User: The target is late endosomal/lysosomal adaptor and MAPK and MTOR activator 5, from Schistosomatidae.

Target sequence: METKLLGNLSRVSSNPKVTAVQCIDSDGLCIASHGTVNDQTAGVLSSIYKHAAGIEESSESPVLIIEFESKSSILCEVYGVLTVVHKNQ

Starting nanobody, numbered sequentially along the chain: QVQLVESGGGMVQPGGSLRLSCAASGFTFSNYDMHWVRRAPGKGPEWVSTIDPKGYKPYYADSVKGRFTISRDNAKNTLYLQMNSLKPEDTALYYCAKDDNKYYFDLFEEDYWGQGTQVTVSS

The predicted pose of the binder on its target:
Amino acid sequence: METKLLGNLSRVSSNPKVTAVQCIDSDGLCIASHGTVNDQTAGVLSSIYKHAAGIEESSESPVLIIEFESKSSILCEVYGVLTVVHKNQ
Amino acid sequence: QVQLVESGGGMVQPGGSLRLSCAASGFTFSNYDMHWVRRAPGKGPEWVSTIDPKGYKPYYADSVKGRFTISRDNAKNTLYLQMNSLKPEDTALYYCAKDDNKYYFDLFEEDYWGQGTQVTVSS
Repeated sequence: METKLLGNLSRVSSNPKVTAVQCIDSDGLCIASHGTVNDQTAGVLSSIYKHAAGIEESSESPVLIIEFESKSSILCEVYGVLTVVHKNQ
Repeated sequence: QVQLVESGGGMVQPGGSLRLSCAASGFTFSNYDMHWVRRAPGKGPEWVSTIDPKGYKPYYADSVKGRFTISRDNAKNTLYLQMNSLKPEDTALYYCAKDDNKYYFDLFEEDYWGQGTQVTVSS
């Protein structure tokens, strides 16, 4: 269960443009990560994703992109867990 | 619709070389990072290499550095992987992938990946 999730994080993180990957539960807690993550922002990321998912009256999970000048974060719910990929441009 | 067609695989002996190609259509190829991903028997998808839209900044997994070279020809909408000094552990189905927002989550999906091109390295 958690072992398969950690293996998947390691595979995604092997690409050096990926700086970190984190999984965030429904309570906003980071339950798994690979790379350098800021644990203080997990609750913020969860809150942002929940609001974005509420834009449409649909059960579909959105893909959310937060883009800065030199880096970006991509957020998607996979199997009930919010997965966040942080990467360089 | 987006189409990516891999070719150039085959059977080679250890130390041999192969050149993989990926023909792209249905999107503006030159706007995207492109990836090579491989899947060895009984294992999940493993990232191999990435190249930027203009072809200037290649990246490689540690296991292939110095042996594999990624390149692209934007005029032909084609991605390449030159594989030298091949080892038995390089045996896998090889796939090319467009760096879209779903790509990073598709690496979580063991059953997502299509046919690819088979590379077999054995004596």

Model: All structures and binding effects discussed here are computed predictions, not laboratory measurements.

User: What does Leu107→Pro do in the binder's CDR3?

Model: Leu107 rests against target Val12 and makes a backbone hydrogen bond to target Arg11. With proline, predicted binding is much weaker, and no reliable pose emerges. Proline lacks an amide hydrogen and restricts the backbone, so it may disrupt that bond or the loop's shape. The starting design remains the incumbent, the best so far.

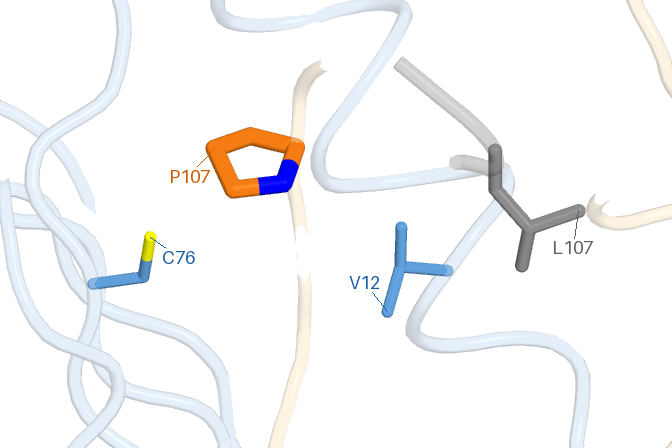
Leu107→Pro overlaid on the earlier pose, with the old side chain gray, the new one orange, and target Val12 and Cys76 blue. These views use one predicted model apiece and draw its polar contacts as dashes; some don't hold up in repeat predictions, and the text doesn't count them.

User: What about Asp33→Thr in CDR1?

Model: Asp33 forms a salt bridge with target Lys17. The modelled interface deteriorates sharply, and the incumbent stays. The mutant cannot be placed with confidence, plausibly because neutral threonine cannot replace the charge pairing.

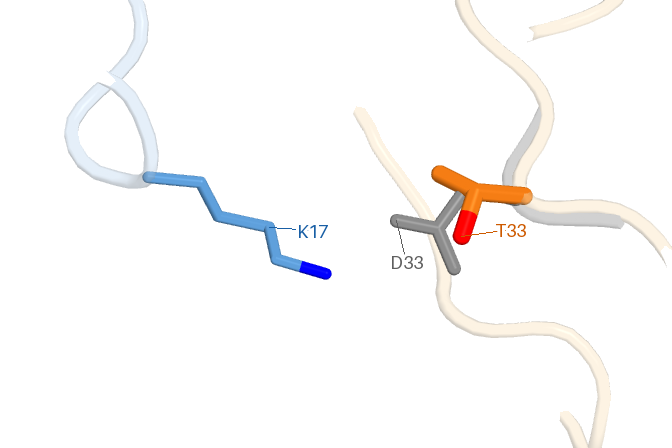
Asp33→Thr overlaid on the earlier pose, beside target Lys17.

User: And Phe108→Tyr in CDR3?

Model: Phe108 lies against target Asn8, Leu9, Val12 and Thr83. Predicted binding is stronger, so this mutant becomes the incumbent. Tyr108 sits along the target helix at Lys4, Leu5, Asn8 and Val12, perhaps because its hydroxyl favors a more exposed spot. Binder Asp99 gains a salt bridge to target Lys87 and binder Asn101 reaches target Val63, although binder Thr50 loses its hydrogen bond to target Asn15.

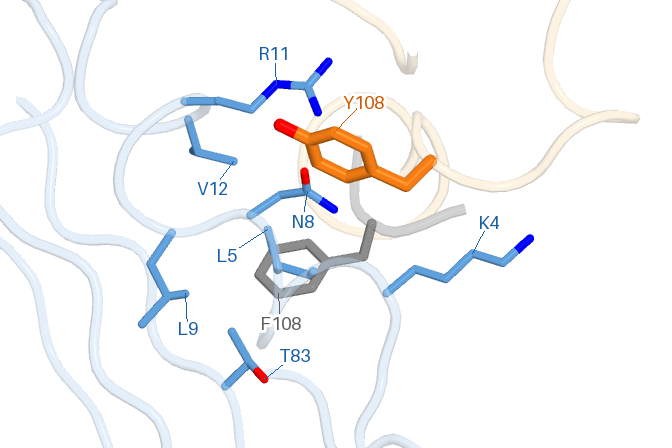
Phe108→Tyr with target Lys4, Leu5, Asn8, Leu9, Val12 and Thr83.

User: How does Thr50→Trp + Tyr104→Val + Phe105→Ile fare?

Model: Thr50 in CDR2 only grazes target Asn15. In CDR3, Tyr104 touches target Ile74, Val85 and Lys87, while Phe105 covers a target patch including Ile74, Cys76 and Val85. Predicted binding is far weaker, with no dependable pose, and the mutations are dropped. Shrinking both rings may uncover the target's hydrophobic strands, or tryptophan may crowd its loop; these effects cannot be separated.

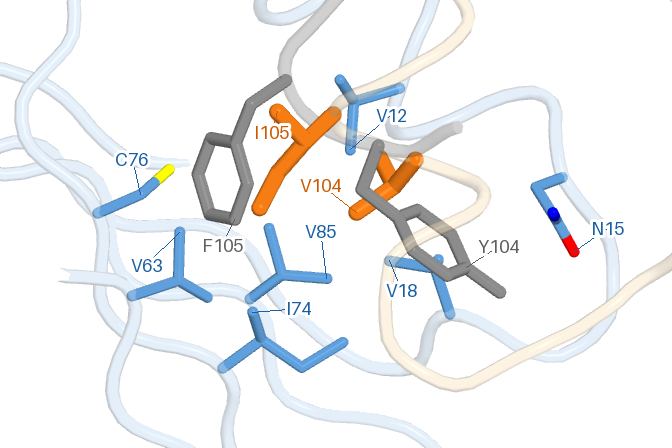
Tyr104→Val + Phe105→Ile near target Val18, Ile74, Cys76 and Val85.

User: What does Asp33→Thr do now that the binder carries Tyr108?

Model: Asp33 still pairs with target Lys17. Predicted binding is again much weaker, so aspartate stays. No trustworthy pose appears in either background, which suggests that both depend on the salt bridge.

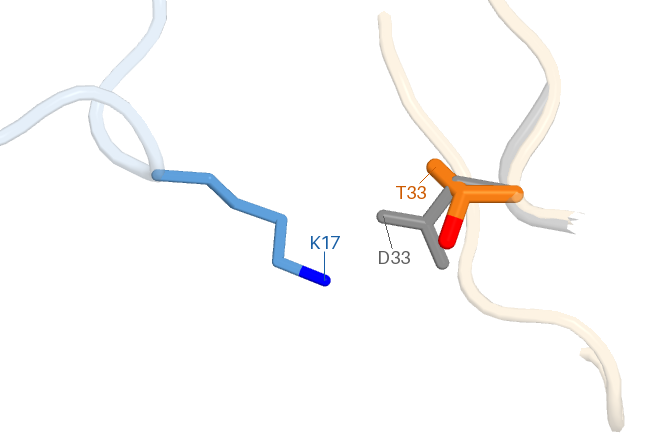
Asp33→Thr and target Lys17, with the mutant superimposed on the earlier pose.

User: What happens with Tyr104→Met alone?

Model: Tyr104 lies across target strand residues Ile74, Val85 and Lys87. The modelled interface deteriorates, and the incumbent holds. The binder shifts, leaving Met104 against target Val12, while binder Phe105 loses target Ile74 and Leu75. A flexible chain probably braces CDR3 against the strands less well than a broad ring.

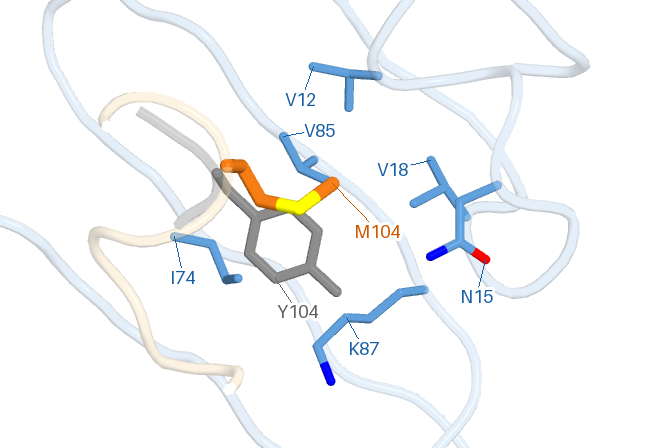
Tyr104→Met among target Val12, Ile74, Val85 and Lys87.

User: And Tyr59→Phe + Asn101→Asp + Leu107→Trp?

Model: Tyr59 in CDR2 touches target Pro16 and Lys17, Asn101 touches target Val63, and Leu107 now has no persistent partner. The modelled interface improves, and all three mutations pass into the incumbent. Phe59 and Asp101 keep the same neighbors. Trp107 spreads over target Leu5, Asn8, Leu9 and Thr83, with a backbone hydrogen bond to Asn8. Its large ring filling space beside the helix is a plausible explanation, though this mutant does not isolate it.

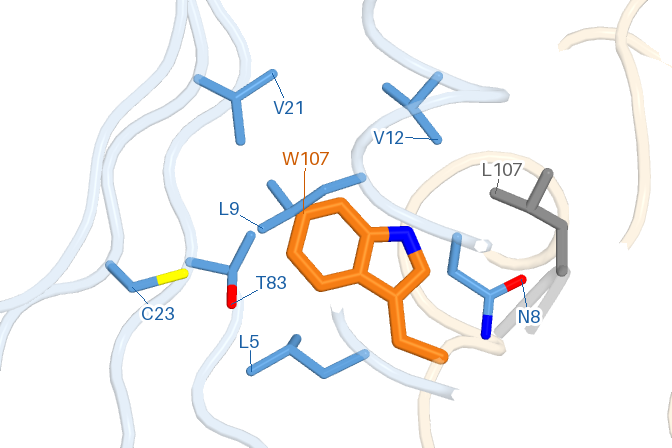
Leu107→Trp near target Leu5, Asn8, Leu9 and Thr83, with the old binder overlaid on the new pose.

User: What comes of Thr50→Tyr?

Model: Thr50 makes only glancing contact with target Asn15. Predicted binding is weaker, so threonine is retained. Tyr50 reaches the target loop at Asn15, Pro16 and Lys17, but binder framework residues Val37, Pro45 and Trp47 all lose target Arg11. Extra bulk at the loop may lever the framework off the helix.

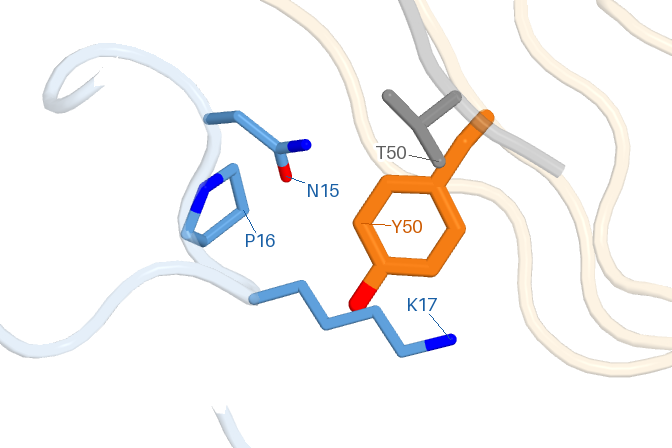
Thr50→Tyr beside target Asn15, Pro16 and Lys17.

User: How about Asp33→Tyr + Asp101→Tyr + Phe105→Leu?

Model: Asp33 pairs with target Lys17, Asp101 touches target Val63, and Phe105 covers target Ile74, Leu75, Cys76, Thr83 and Val85. The modelled interface deteriorates, leaving the incumbent in place. Tyr33 touches Lys17 without a charge pair, Tyr101 adds target Ile65 and Ile74, and Leu105 reaches only target Val63 and Cys76. Losing the original salt bridge and the phenyl ring may outweigh the gains, even though binder Asp99 now pairs with Lys17.

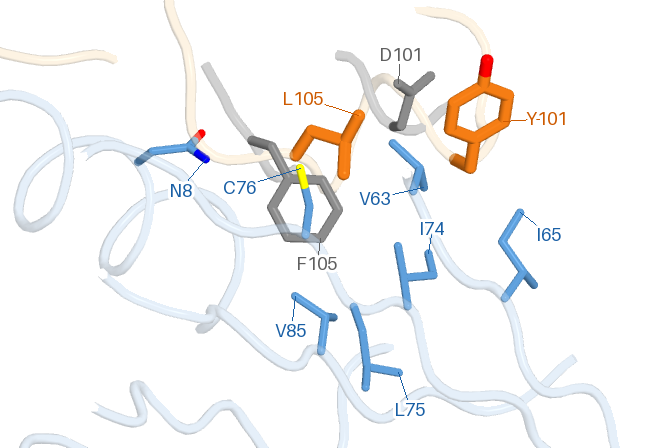
Asp101→Tyr + Phe105→Leu with target Val63, Ile65, Ile74 and Cys76.

User: What does Tyr103→Glu + Asp106→Trp + Tyr108→Met do to CDR3?

Model: Tyr103 leans on target Arg11 and makes a backbone hydrogen bond to it. Asp106 brushes target Asn8 and Arg11, and Tyr108 now touches target Met1, Val78 and Tyr79. Predicted binding is weaker, and none of the mutations is kept. In a shifted pose, Met108 meets target Leu5, Asn8 and Leu9, but Glu103 and Trp106 find no lasting partner. The framework also loses contacts with Arg11, so releasing that residue may contribute.

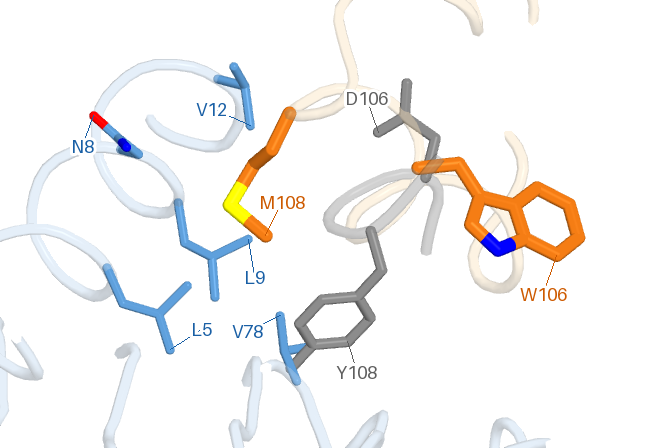
Asp106→Trp + Tyr108→Met near target Leu5, Asn8 and Leu9, with the old binder overlaid on the new pose.

User: And Trp107→Phe by itself?

Model: Trp107 contacts target Leu5, Asn8, Leu9 and Thr83. With phenylalanine the modelled interface deteriorates, so tryptophan stays. Phe107 touches only target Asn8 and Val78 and lacks the backbone hydrogen bond. The position seems to need tryptophan's larger surface, beyond simply being aromatic.

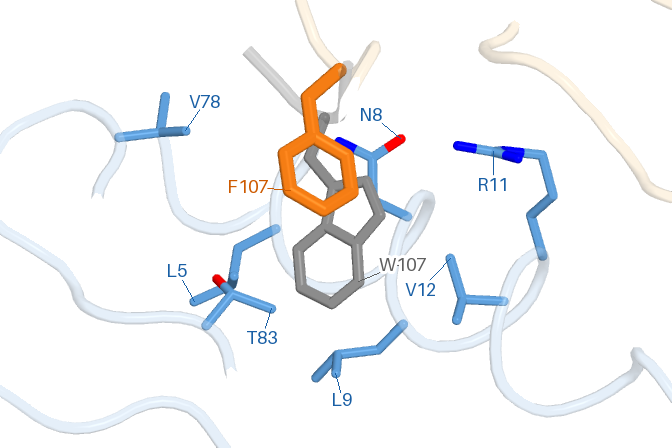
Trp107→Phe with target Leu5, Asn8, Leu9, Val78 and Thr83.

User: What is the effect of Phe105→Gln?

Model: Phe105 sits on the target strands at Ile74, Leu75, Cys76, Thr83 and Val85. Predicted binding is far weaker, and the incumbent is unchanged. Gln105 retains only Cys76, the binder moves, and several contacts with target Arg11 disappear. A polar amide is probably a poor match for this largely hydrophobic patch.

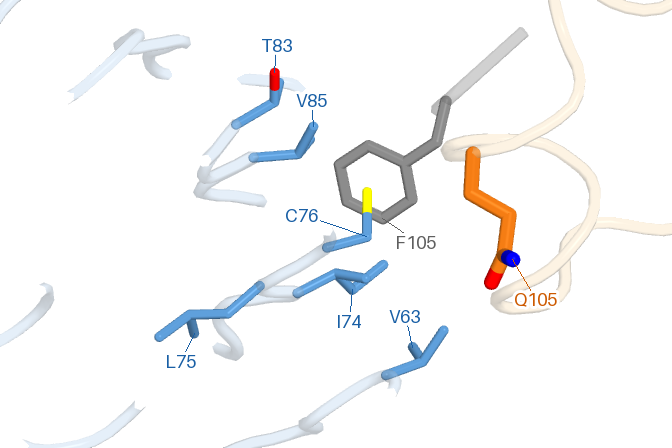
Phe105→Gln with target Ile74, Leu75, Cys76, Thr83 and Val85.

User: What about Tyr108→Phe?

Model: Tyr108 touches target Met1, Val78 and Tyr79. The modelled interface improves, making this reversion the incumbent. The pose shifts, and Phe108 nestles between target helix residues Leu5, Asn8, Leu9 and Val12 and strand residues Val78, Thr83 and Val85. Binder Asp99 gains a salt bridge to target Lys17, while framework contacts with target Arg11 are lost, so those are apparently dispensable here. Without a hydroxyl, the ring is probably easier to bury. Since tyrosine is favored before the mutations at binder positions 59, 101 and 107, the preference seems to depend on its surroundings.

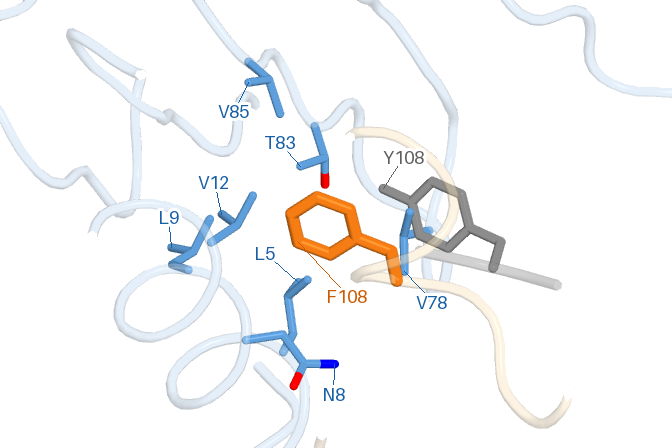
Tyr108→Phe among target Leu5, Leu9, Val12, Val78 and Val85, with the old binder overlaid on the new pose.

User: How does Thr50→Arg + Phe59→Met + Trp107→Phe compare?

Model: Thr50 and Phe59 both touch target Pro16. Trp107 now lies against target Arg11, Val12 and Asn15, keeping its backbone bond to Asn8. Predicted binding is much weaker, and the mutant is set aside. Arg50 has no stable contact, Met59 still meets Pro16, and Phe107 keeps only Val12. The smaller ring probably contributes, as it is unfavorable alone in an earlier background, but the other mutations may add to the loss.

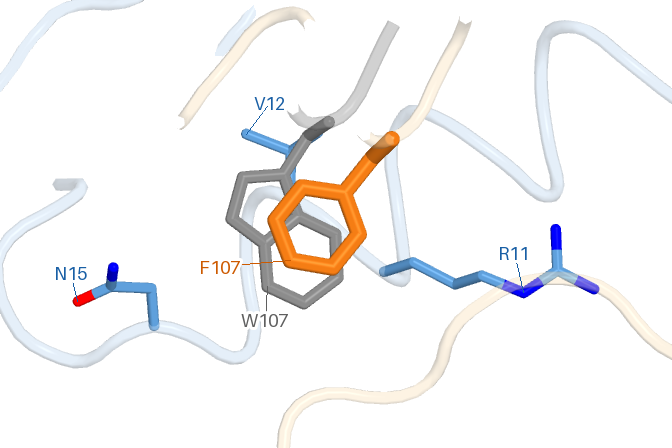
Trp107→Phe beside target Arg11, Val12 and Asn15.

User: And Asp33→Asn + Tyr103→Phe + Glu110→Asp?

Model: Asp33 pairs with target Lys17, Tyr103 now hydrogen-bonds to target Asn15, and Glu110 in CDR3 pairs with target Lys4. The modelled interface deteriorates greatly, so the incumbent stands. Asp110 preserves its salt bridge, but Asn33 and Phe103 scarcely reach their partners. Removing a charge pair and a hydrogen bond from the same target loop is the likely cost, though neither is isolated.

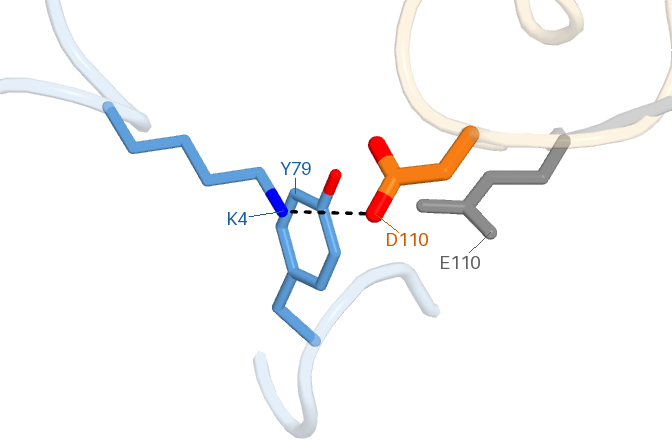
Glu110→Asp with target Lys4 and Tyr79.

User: What does Tyr104→Met do in this incumbent?

Model: Tyr104 now spans target Asn15, Val18, Ile74, Val85 and Lys87. Predicted binding is far weaker, with no credible pose, and tyrosine is kept. The penalty is larger than before, perhaps because the ring now links the target's loop and strands.

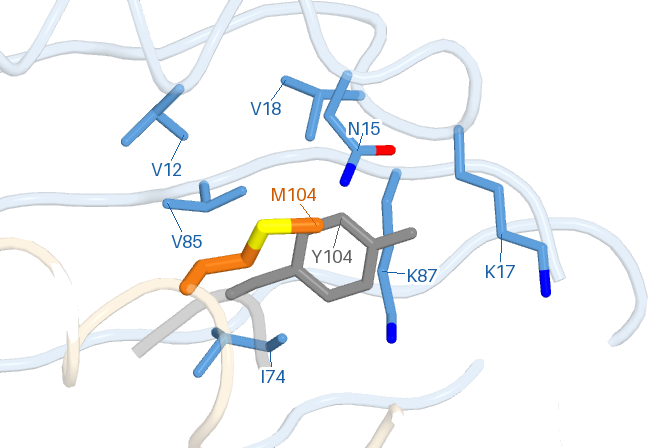
Tyr104→Met among target Asn15, Val18, Ile74, Val85 and Lys87.

User: What happens with Phe59→Leu + Tyr103→Phe + Tyr104→Ala?

Model: Phe59 rests on target Pro16, Tyr103 bonds to target Asn15, and Tyr104 bridges the target's loop and strands. The modelled interface deteriorates severely, and nothing carries forward. The binder has no reliable placement. Losing the Tyr104 ring would fit the methionine results, although the other two mutations could also matter.

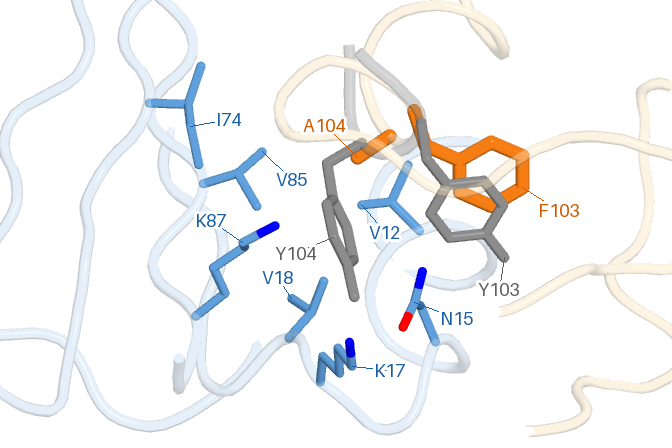
Tyr103→Phe + Tyr104→Ala near target Asn15, Val18, Ile74 and Val85.

User: How about Lys57→His + Phe105→Tyr + Glu110→Tyr?

Model: Lys57 in CDR2 has no regular partner, Phe105 now touches only target Val63, and Glu110 pairs with target Lys4. Predicted binding is much weaker, so the incumbent remains. The pose is too uncertain to read new contacts. The lost charge or a hydroxyl near hydrophobic surface could each be responsible.

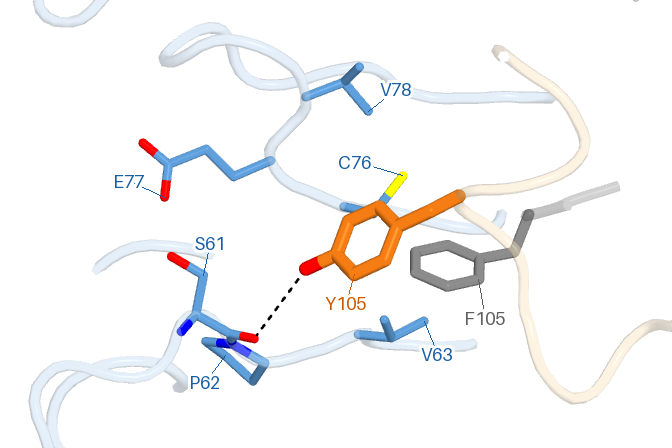
Phe105→Tyr near target Val63, Cys76 and Val78.

User: And Pro53→Asn in CDR2?

Model: Pro53 makes no sustained contact with the target. Predicted binding is about the same, and the incumbent is retained. Asn53 finds no partner either, which probably explains the indifference.

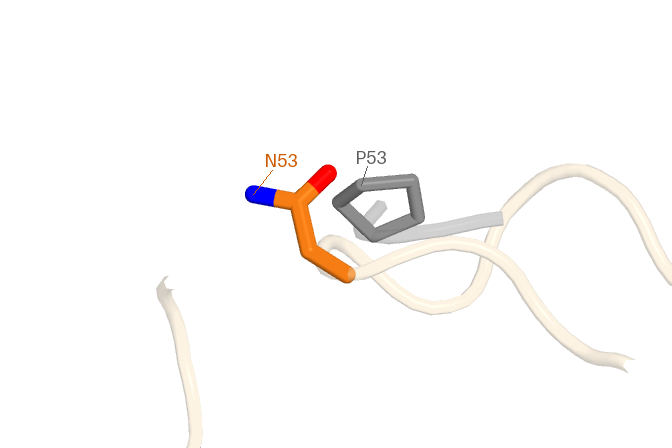
Pro53→Asn, with no target residue close enough to draw.

User: Which design is best overall?

Model: The incumbent carrying Tyr59→Phe + Asn101→Asp + Leu107→Trp, with position 108 back at its original phenylalanine. Its predicted binding is much stronger than the starting design's, and its interface is modelled with confidence.

Final sequence: QVQLVESGGGMVQPGGSLRLSCAASGFTFSNYDMHWVRRAPGKGPEWVSTIDPKGYKPFYADSVKGRFTISRDNAKNTLYLQMNSLKPEDTALYYCAKDDDKYYFDWFEEDYWGQGTQVTVSS

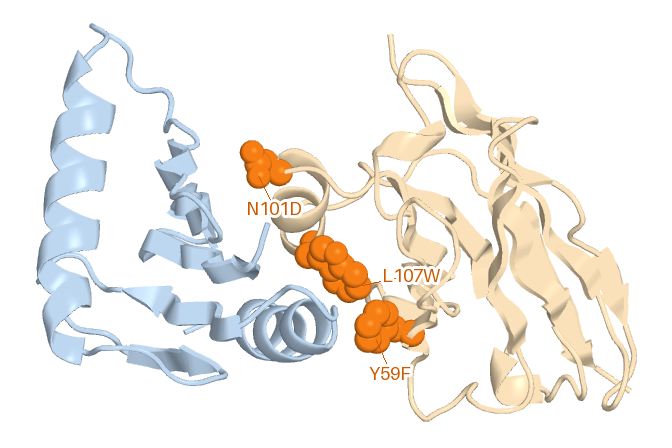
The final complex, with the target pale blue, the binder pale orange, and side chains that differ from the start as orange spheres.

User: What does this target want from a binder?

Model: The predictions favor an aromatic CDR3 covering the target's helix and neighboring strands. Binder Tyr104 spans loop and strands, Trp107 lays a large ring along the helix, and, in that setting, Phe108 fills the hydrophobic space between helix and strands. Phenylalanine is also favored at binder position 105, although it ends up touching only target Val63.

Around this core, the models favor acidic side chains facing lysines: binder Asp33 and Asp99 at target Lys17, binder Glu110 at target Lys4, and binder Asp101 at target Lys87, despite the like charge of target Glu67 nearby. At the target's Asn15 and Pro16, binder Tyr103 supplies a hydrogen bond, while binder Trp47, Phe59 and a small Thr50 provide packing.

The predictions argue against neutralizing binder Asp33, adding bulk at 50, removing the ring at 104, placing a polar amide at 105, or using proline or a smaller ring at 107. Because the pose can shift, a preference such as the one at 108 is worth rechecking whenever its neighbors change.